The target, 7-methyl-GTP pyrophosphatase from Photobacterium profundum, has this sequence: MTQPLLLASTSPFRKVLLDKFQYPFETANPNTDESSFSGESAEALVQRLAEQKAKACGNNYPEHLIIGSDQVCVINGKIIGKPHTVENACLQLKAASGQIVTFYTGLCLYNAKTGQSDVICEPFHVHFRQLTEQEIERYIEREMPLYCAGSFMCEGLGIALFNKLEGRDPNTLIGLPLIALREMLEKQGISIL

The starting design, a 74-residue minibinder, reads: YRLEDFSLPQQRFILRGMNRYRYFVALLRSSGGEPTDETMAEFIAWTAHELQGDDEEDVALYKAVLRDFLEAQR

Backbone model:
Amino acid sequence: MTQPLLLASTSPFRKVLLDKFQYPFETANPNTDESSFSGESAEALVQRLAEQKAKACGNNYPEHLIIGSDQVCVINGKIIGKPHTVENACLQLKAASGQIVTFYTGLCLYNAKTGQSDVICEPFHVHFRQLTEQEIERYIEREMPLYCAGSFMCEGLGIALFNKLEGRDPNTLIGLPLIALREMLEKQGISIL
Amino acid sequence: YRLEDFSLPQQRFILRGMNRYRYFVALLRSSGGEPTDETMAEFIAWTAHELQGDDEEDVALYKAVLRDFLEAQR
């Protein structure tokens, strides 16, 4: 008997990504504290939060395979949040100019029935070209990316900011590593194909 | 609702929601789906999380206004 699948997320973007598998699943709000620990690396943070989200749903879904995920944006070795203002968005894009901006995405598949937890961190590298101040200002005016970590959206006009996108899975950049998730599900007896 | 009836910060917030919805719809279609009233409502509820800490009346107004603008795009 195949265990039911749960996505421990309220993100409509992650829900749409998981729908690509055409495999039935439920969703639930993990309702977890997303605070970082002092000195915690980006990789450790996203793995811990992905696992916390998945496990938070375990008591209410004790027979499920539960998917948790979390993502952070890193510029120059620093975890970068949403800018919230035009001024901060400009500062973030100036810091990204000519640099590699890395998104680290944690993914956890938690088997609530067995207590097994499989956790990874998958990076995705965004290679920025050199940007002038005018280009940065014009981008912000058109995209207004004030609620996007790193002050850009790759799926839109942000493509004009890059030299290349480097990673295993473009879905990872959006927020859910699907290629890795297929491998995790296979280990738990779920074949997507 | 008309966009010019709002303050400049409110206009920017509405325009961000409209622009982000375009990308959400594009993702839906690339995944083999289409937008529905339900997926629009889910999107609006999700973006309203950015108003955490604001007055409940202001959050409710944002949701109603954004919905009107998104429906007008159809």

The site spans two stretches of the target. In one, Pro12, Phe13, Val16 and Leu17 offer a nonpolar surface to the binder's first two helices, with Lys15, Asp19 and Lys20 nearby. The other, from Arg142 to Gly156, mixes charged side chains with Met144, Leu146, Tyr147 and Met153, and faces the first helix. All structures and changes in binding described here come from computation, not experiment. Each step makes one mutation in the parent sequence, meaning the best design so far.

Arg12Ile replaces a first-helix arginine that rests on the target's Met144. The variant scores level with the parent sequence and is set aside. Isoleucine only grazes target His84 and Leu146, which suggests that the arginine's contact is modest or offset by small shifts elsewhere.

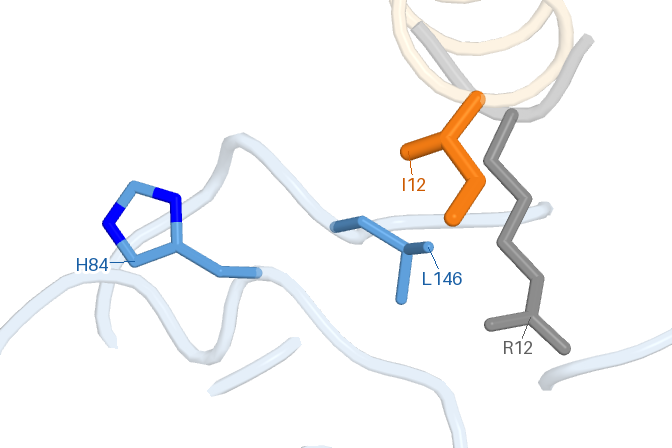
Arg12Ile near target His84 and Leu146, with the old binder laid onto the new pose, the old side chain gray, the new one orange and target residues blue. The close-ups each come from a single predicted structure, whose polar contacts are dashed; the text follows the consensus of the predictions, so the two can differ.

Tyr23Asp removes a first-helix ring that hydrogen-bonds to target Glu143 and lies against Met153, Glu155 and Gly156. The score hardly moves, and tyrosine stays. Aspartate meets the target's Phe13 and Met153 and hydrogen-bonds to Tyr147, perhaps compensating for a negative charge placed near Glu143.

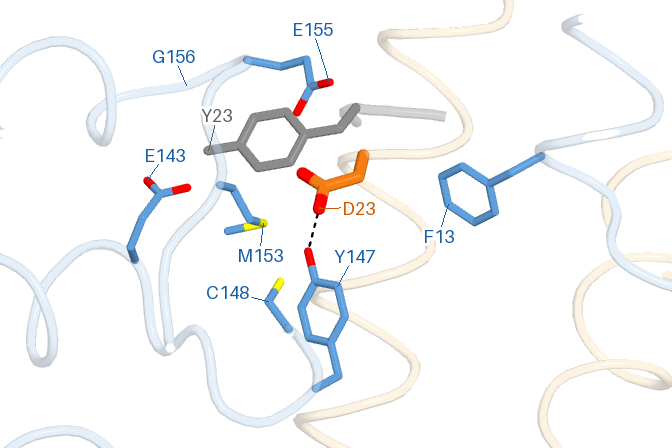
Tyr23Asp among target Phe13, Glu143, Tyr147 and Met153.

Gly33Gln adds a side chain at a binder loop position that has no lasting contact with the target. This design scores above the parent sequence and takes its place. The glutamine hydrogen-bonds to target Asp19, and the gain probably comes from reaching a polar partner that glycine leaves unused.

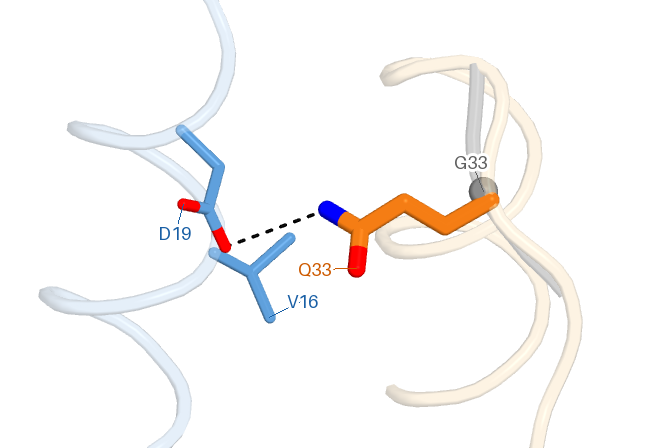
Gly33Gln with target Val16 and Asp19.

Phe24Tyr puts a hydroxyl on the first-helix ring that covers target Pro12, Phe13 and Val16. It scores about the same and is not retained. Tyrosine covers the same residues, so the shared ring seems to do the work.

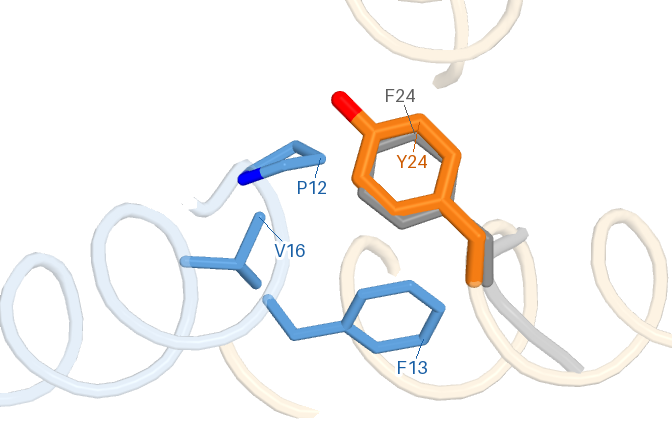
Phe24Tyr against target Pro12, Phe13 and Val16.

Asn19Arg lengthens a first-helix residue that hydrogen-bonds to the backbone of target Glu143. The result is a tie, leaving the parent sequence in place. Arginine bonds to the backbone of neighboring Arg142 instead, apparently a fair exchange, although the binder's Tyr23 also shifts its contacts.

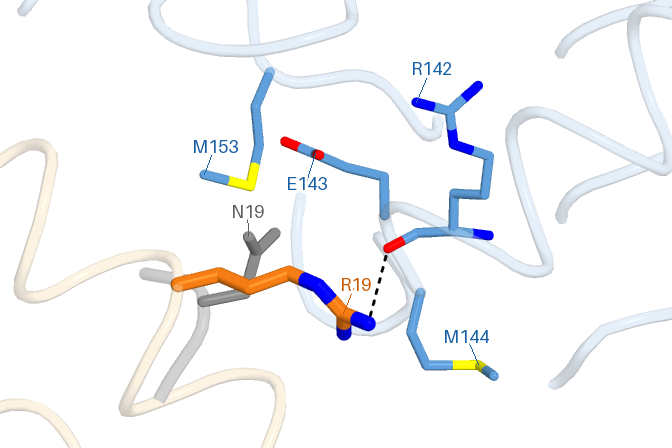
Asn19Arg beside target Arg142, Glu143, Met144 and Met153.

Arg16Phe exchanges a first-helix arginine, lying on target Met144 and Tyr147, for an aromatic residue. The variant scores far above the parent sequence and is carried forward. The ring settles against the target's Pro145, Tyr147, Cys148 and Met153, while binder Arg12, Leu15 and Asn19 gain contacts with target Val86, Met144 and Arg142, respectively. This largely nonpolar patch probably suits a flat hydrocarbon ring better than a flexible, charged group that is costly to take out of water.

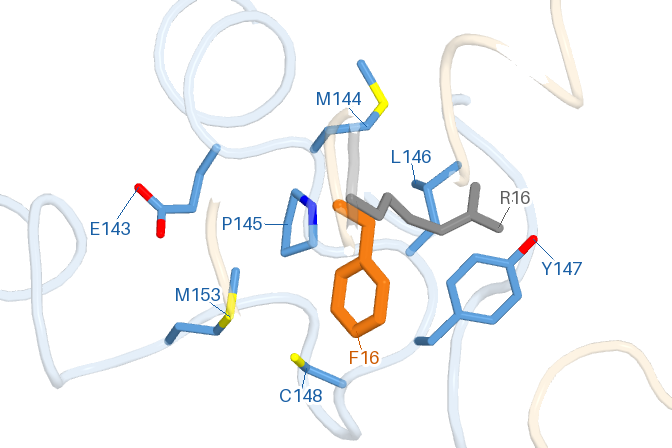
Arg16Phe with target Met144, Pro145, Tyr147, Cys148 and Met153.

In the second helix, Trp46Thr shrinks a side chain that spreads over target Thr10, Ser11, Pro12 and Phe13. Predicted binding is essentially unchanged, and tryptophan remains. Threonine reaches only Pro12, but binder Ser31 and Leu51 pick up contacts with target Val16 and Tyr147. Either these compensate or the large ring contributes little.

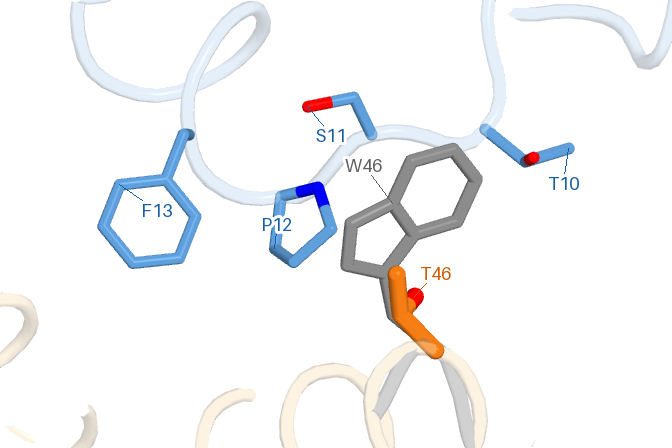
Trp46Thr beside target Thr10, Ser11, Pro12 and Phe13.

Arg20Asp shortens a first-helix residue that leans on target Phe13 and Met153, and reverses its charge. It scores below the parent sequence and is dropped. Aspartate keeps only Met153, while binder Arg12 loses target Val86 and Met144, and binder Leu15 also leaves Met144. A short, charged side chain may support this part of the helix less well.

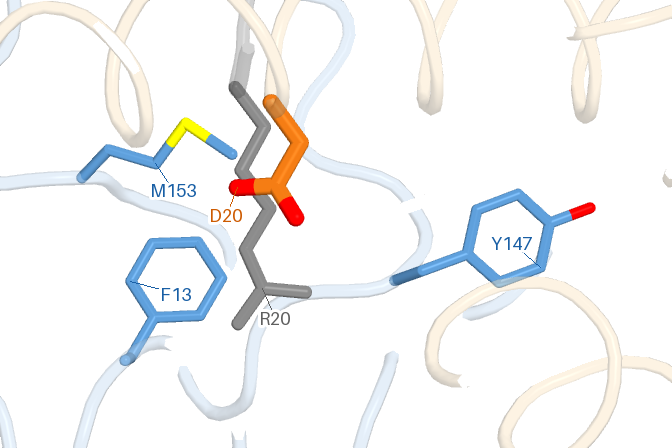
Arg20Asp with target Phe13, Tyr147 and Met153.

Trp46Tyr tries a smaller aromatic where tryptophan covers the target from Thr10 to Phe13. The two designs score alike, so the parent sequence stands. Tyrosine preserves that coverage, binder Arg20 forms a salt bridge with target Glu155, and binder Gln52 hydrogen-bonds to target His84. Such added polar contacts may do little more than replace interactions with water.

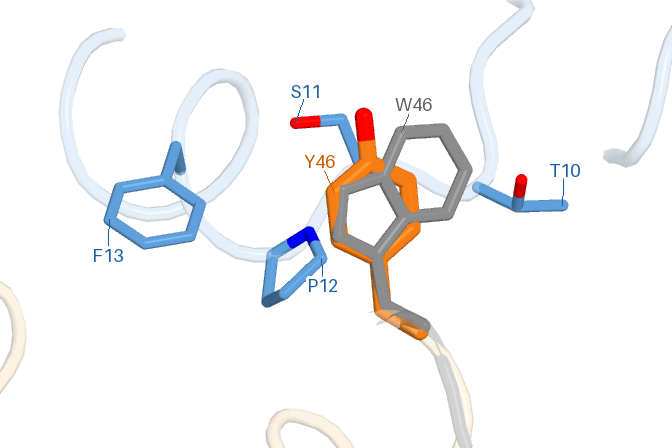
Trp46Tyr alongside target Thr10, Ser11, Pro12 and Phe13.

Arg12Met removes the charge from a binder residue that now touches target Val86, Met144 and Leu146. This variant scores on a par with the parent sequence and is not adopted. Methionine holds on to Met144 and Leu146. As with isoleucine earlier, the positive charge appears dispensable.

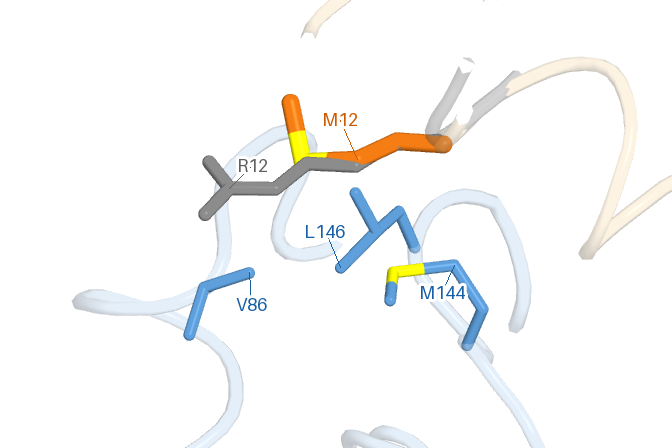
Arg12Met near target Val86, Met144 and Leu146.

Phe16Leu substitutes a branched aliphatic side chain for the binder ring seated on target Pro145, Tyr147, Cys148 and Met153. The design scores far below the parent sequence, which keeps its phenylalanine. Leucine contacts only target Leu146, binder Arg12 loses its packing, and binder Arg20 comes close to the like charge of target Lys82. Hydrophobicity alone seems insufficient, probably because leucine lacks the reach and flat face of a ring.

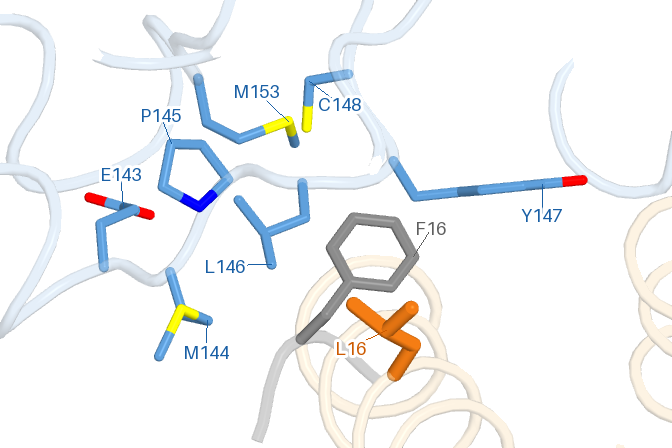
Phe16Leu with target Pro145, Leu146, Tyr147, Cys148 and Met153.

Phe16Trp enlarges the ring that occupies this same patch around target Tyr147. It scores neither above nor below the parent sequence, and phenylalanine stays. Tryptophan lies against the target's Met144, Pro145 and Tyr147. Set beside arginine and leucine, it points to a preference for aromatic residues, with some latitude in size.

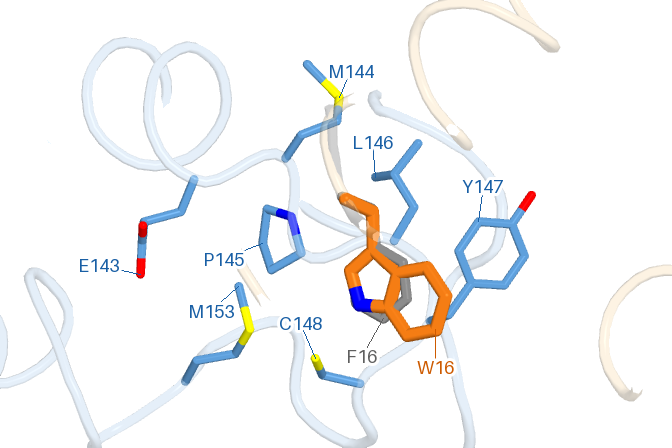
Phe16Trp with target Met144, Pro145, Tyr147, Cys148 and Met153.

Arg20Ile places a branched hydrocarbon where the binder's arginine meets target Phe13 and Met153. Scoring below the parent sequence, it is discarded. Isoleucine touches both residues too, so local contacts do not explain the decline. As with aspartate, however, binder Arg12 and Leu15 lose contacts around target Val86 and Met144, hinting that the helix sits differently.

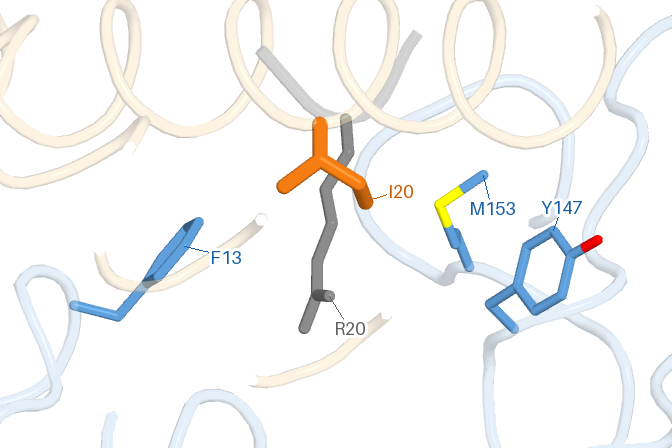
Arg20Ile beside target Phe13, Tyr147 and Met153.

Ser31Ala removes a hydroxyl at the end of the first helix, where serine just brushes target Val16 and Lys20. The variant scores slightly above the parent sequence and succeeds it. Alanine makes the same faint contacts, which leaves the gain unexplained at the interface. Its greater tendency to form a helix is one possible cause.

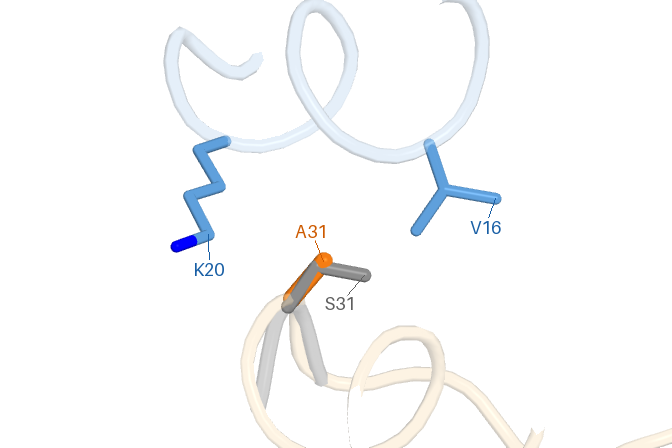
Ser31Ala near target Val16 and Lys20.

Leu15Arg introduces a charge at a first-helix position resting on target Met144. The score holds steady, and leucine is kept. Arginine still touches Met144 and adds a salt bridge to target Glu141 and a hydrogen bond to its backbone. The cost of immobilizing a long, well-hydrated side chain may cancel the benefit.

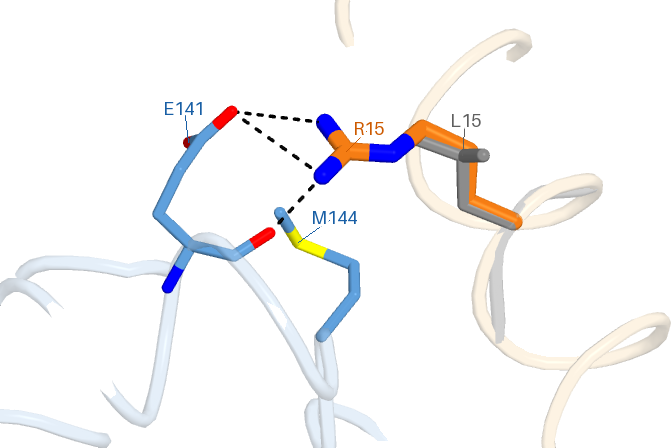
Leu15Arg with target Glu141 and Met144.

Arg20Glu reverses the charge of the binder residue lying on target Phe13 and Met153, using a longer acid than aspartate. It scores even with the parent sequence, which is unchanged. Glutamate retains target Phe13, binder Tyr23 gains a hydrogen bond to the backbone of target Glu155, and the contacts of binder Arg12 and Leu15 survive. Position 20 therefore seems to favor a long, flexible, polar side chain of either charge.

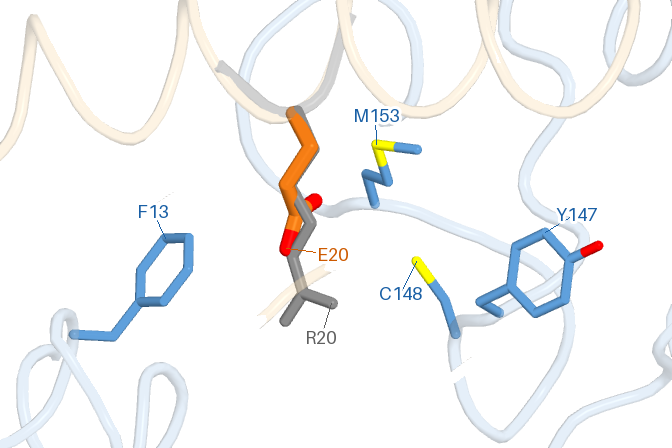
Arg20Glu among target Phe13, Tyr147, Cys148 and Met153.

Ser30Glu extends a first-helix residue that only skims target Lys20. The variant scores much like the parent sequence and is not taken up. Glutamate lies along the lysine and forms a salt bridge with it, while binder Leu27 loses contact with target Ile174. An ion pair at the rim may be worth little, or the lost packing may offset it.

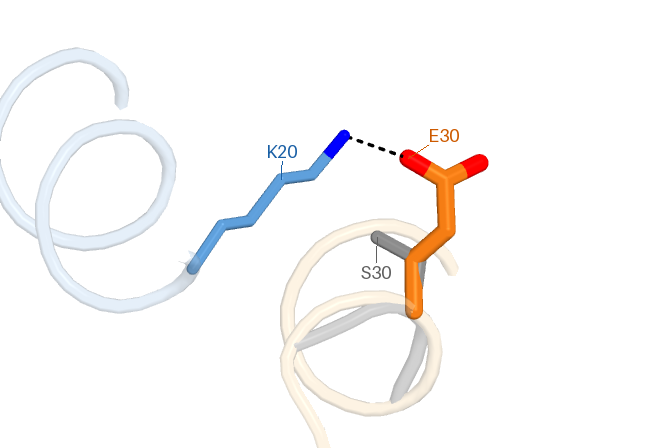
Ser30Glu next to target Lys20.

The best design carries Arg16Phe, Ser31Ala and Gly33Gln, and scores far above the start in predicted binding. Its sequence is: YRLEDFSLPQQRFILFGMNRYRYFVALLRSAGQEPTDETMAEFIAWTAHELQGDDEEDVALYKAVLRDFLEAQR

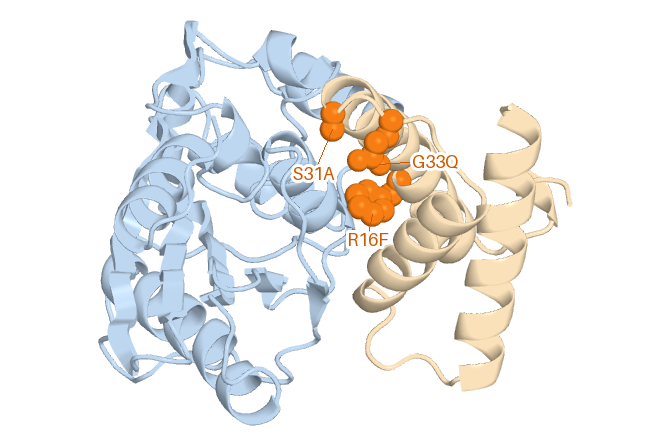
The whole final complex, with the target pale blue, the binder pale orange and the side chains from Arg16Phe, Ser31Ala and Gly33Gln as orange spheres.

The predictions favor, above all, an aromatic residue at binder position 16, facing the target patch around Pro145 and Tyr147. Phenylalanine and tryptophan both serve, whereas arginine and leucine fare much worse. They also favor glutamine at 33, within reach of target Asp19, and, slightly, alanine at 31. Position 20, beside target Phe13, accepts the long polar chains of arginine or glutamate, with aspartate and isoleucine best avoided.

In the modelled complex, binder Phe24, Leu27, Leu28, Phe43 and Trp46 cover the nonpolar surface around target Phe13 and Val16, while binder Glu42 and Glu50 pair with target Lys15 and Lys82. Of these binder positions only 24 and 46 are varied, and they tolerate the substitutions tried, as do 12, 15, 19, 23 and 30. Extra salt bridges at the rim bring no predicted advantage. What the predictions reward most is a ring at position 16, on a helix that keeps its neighboring contacts intact.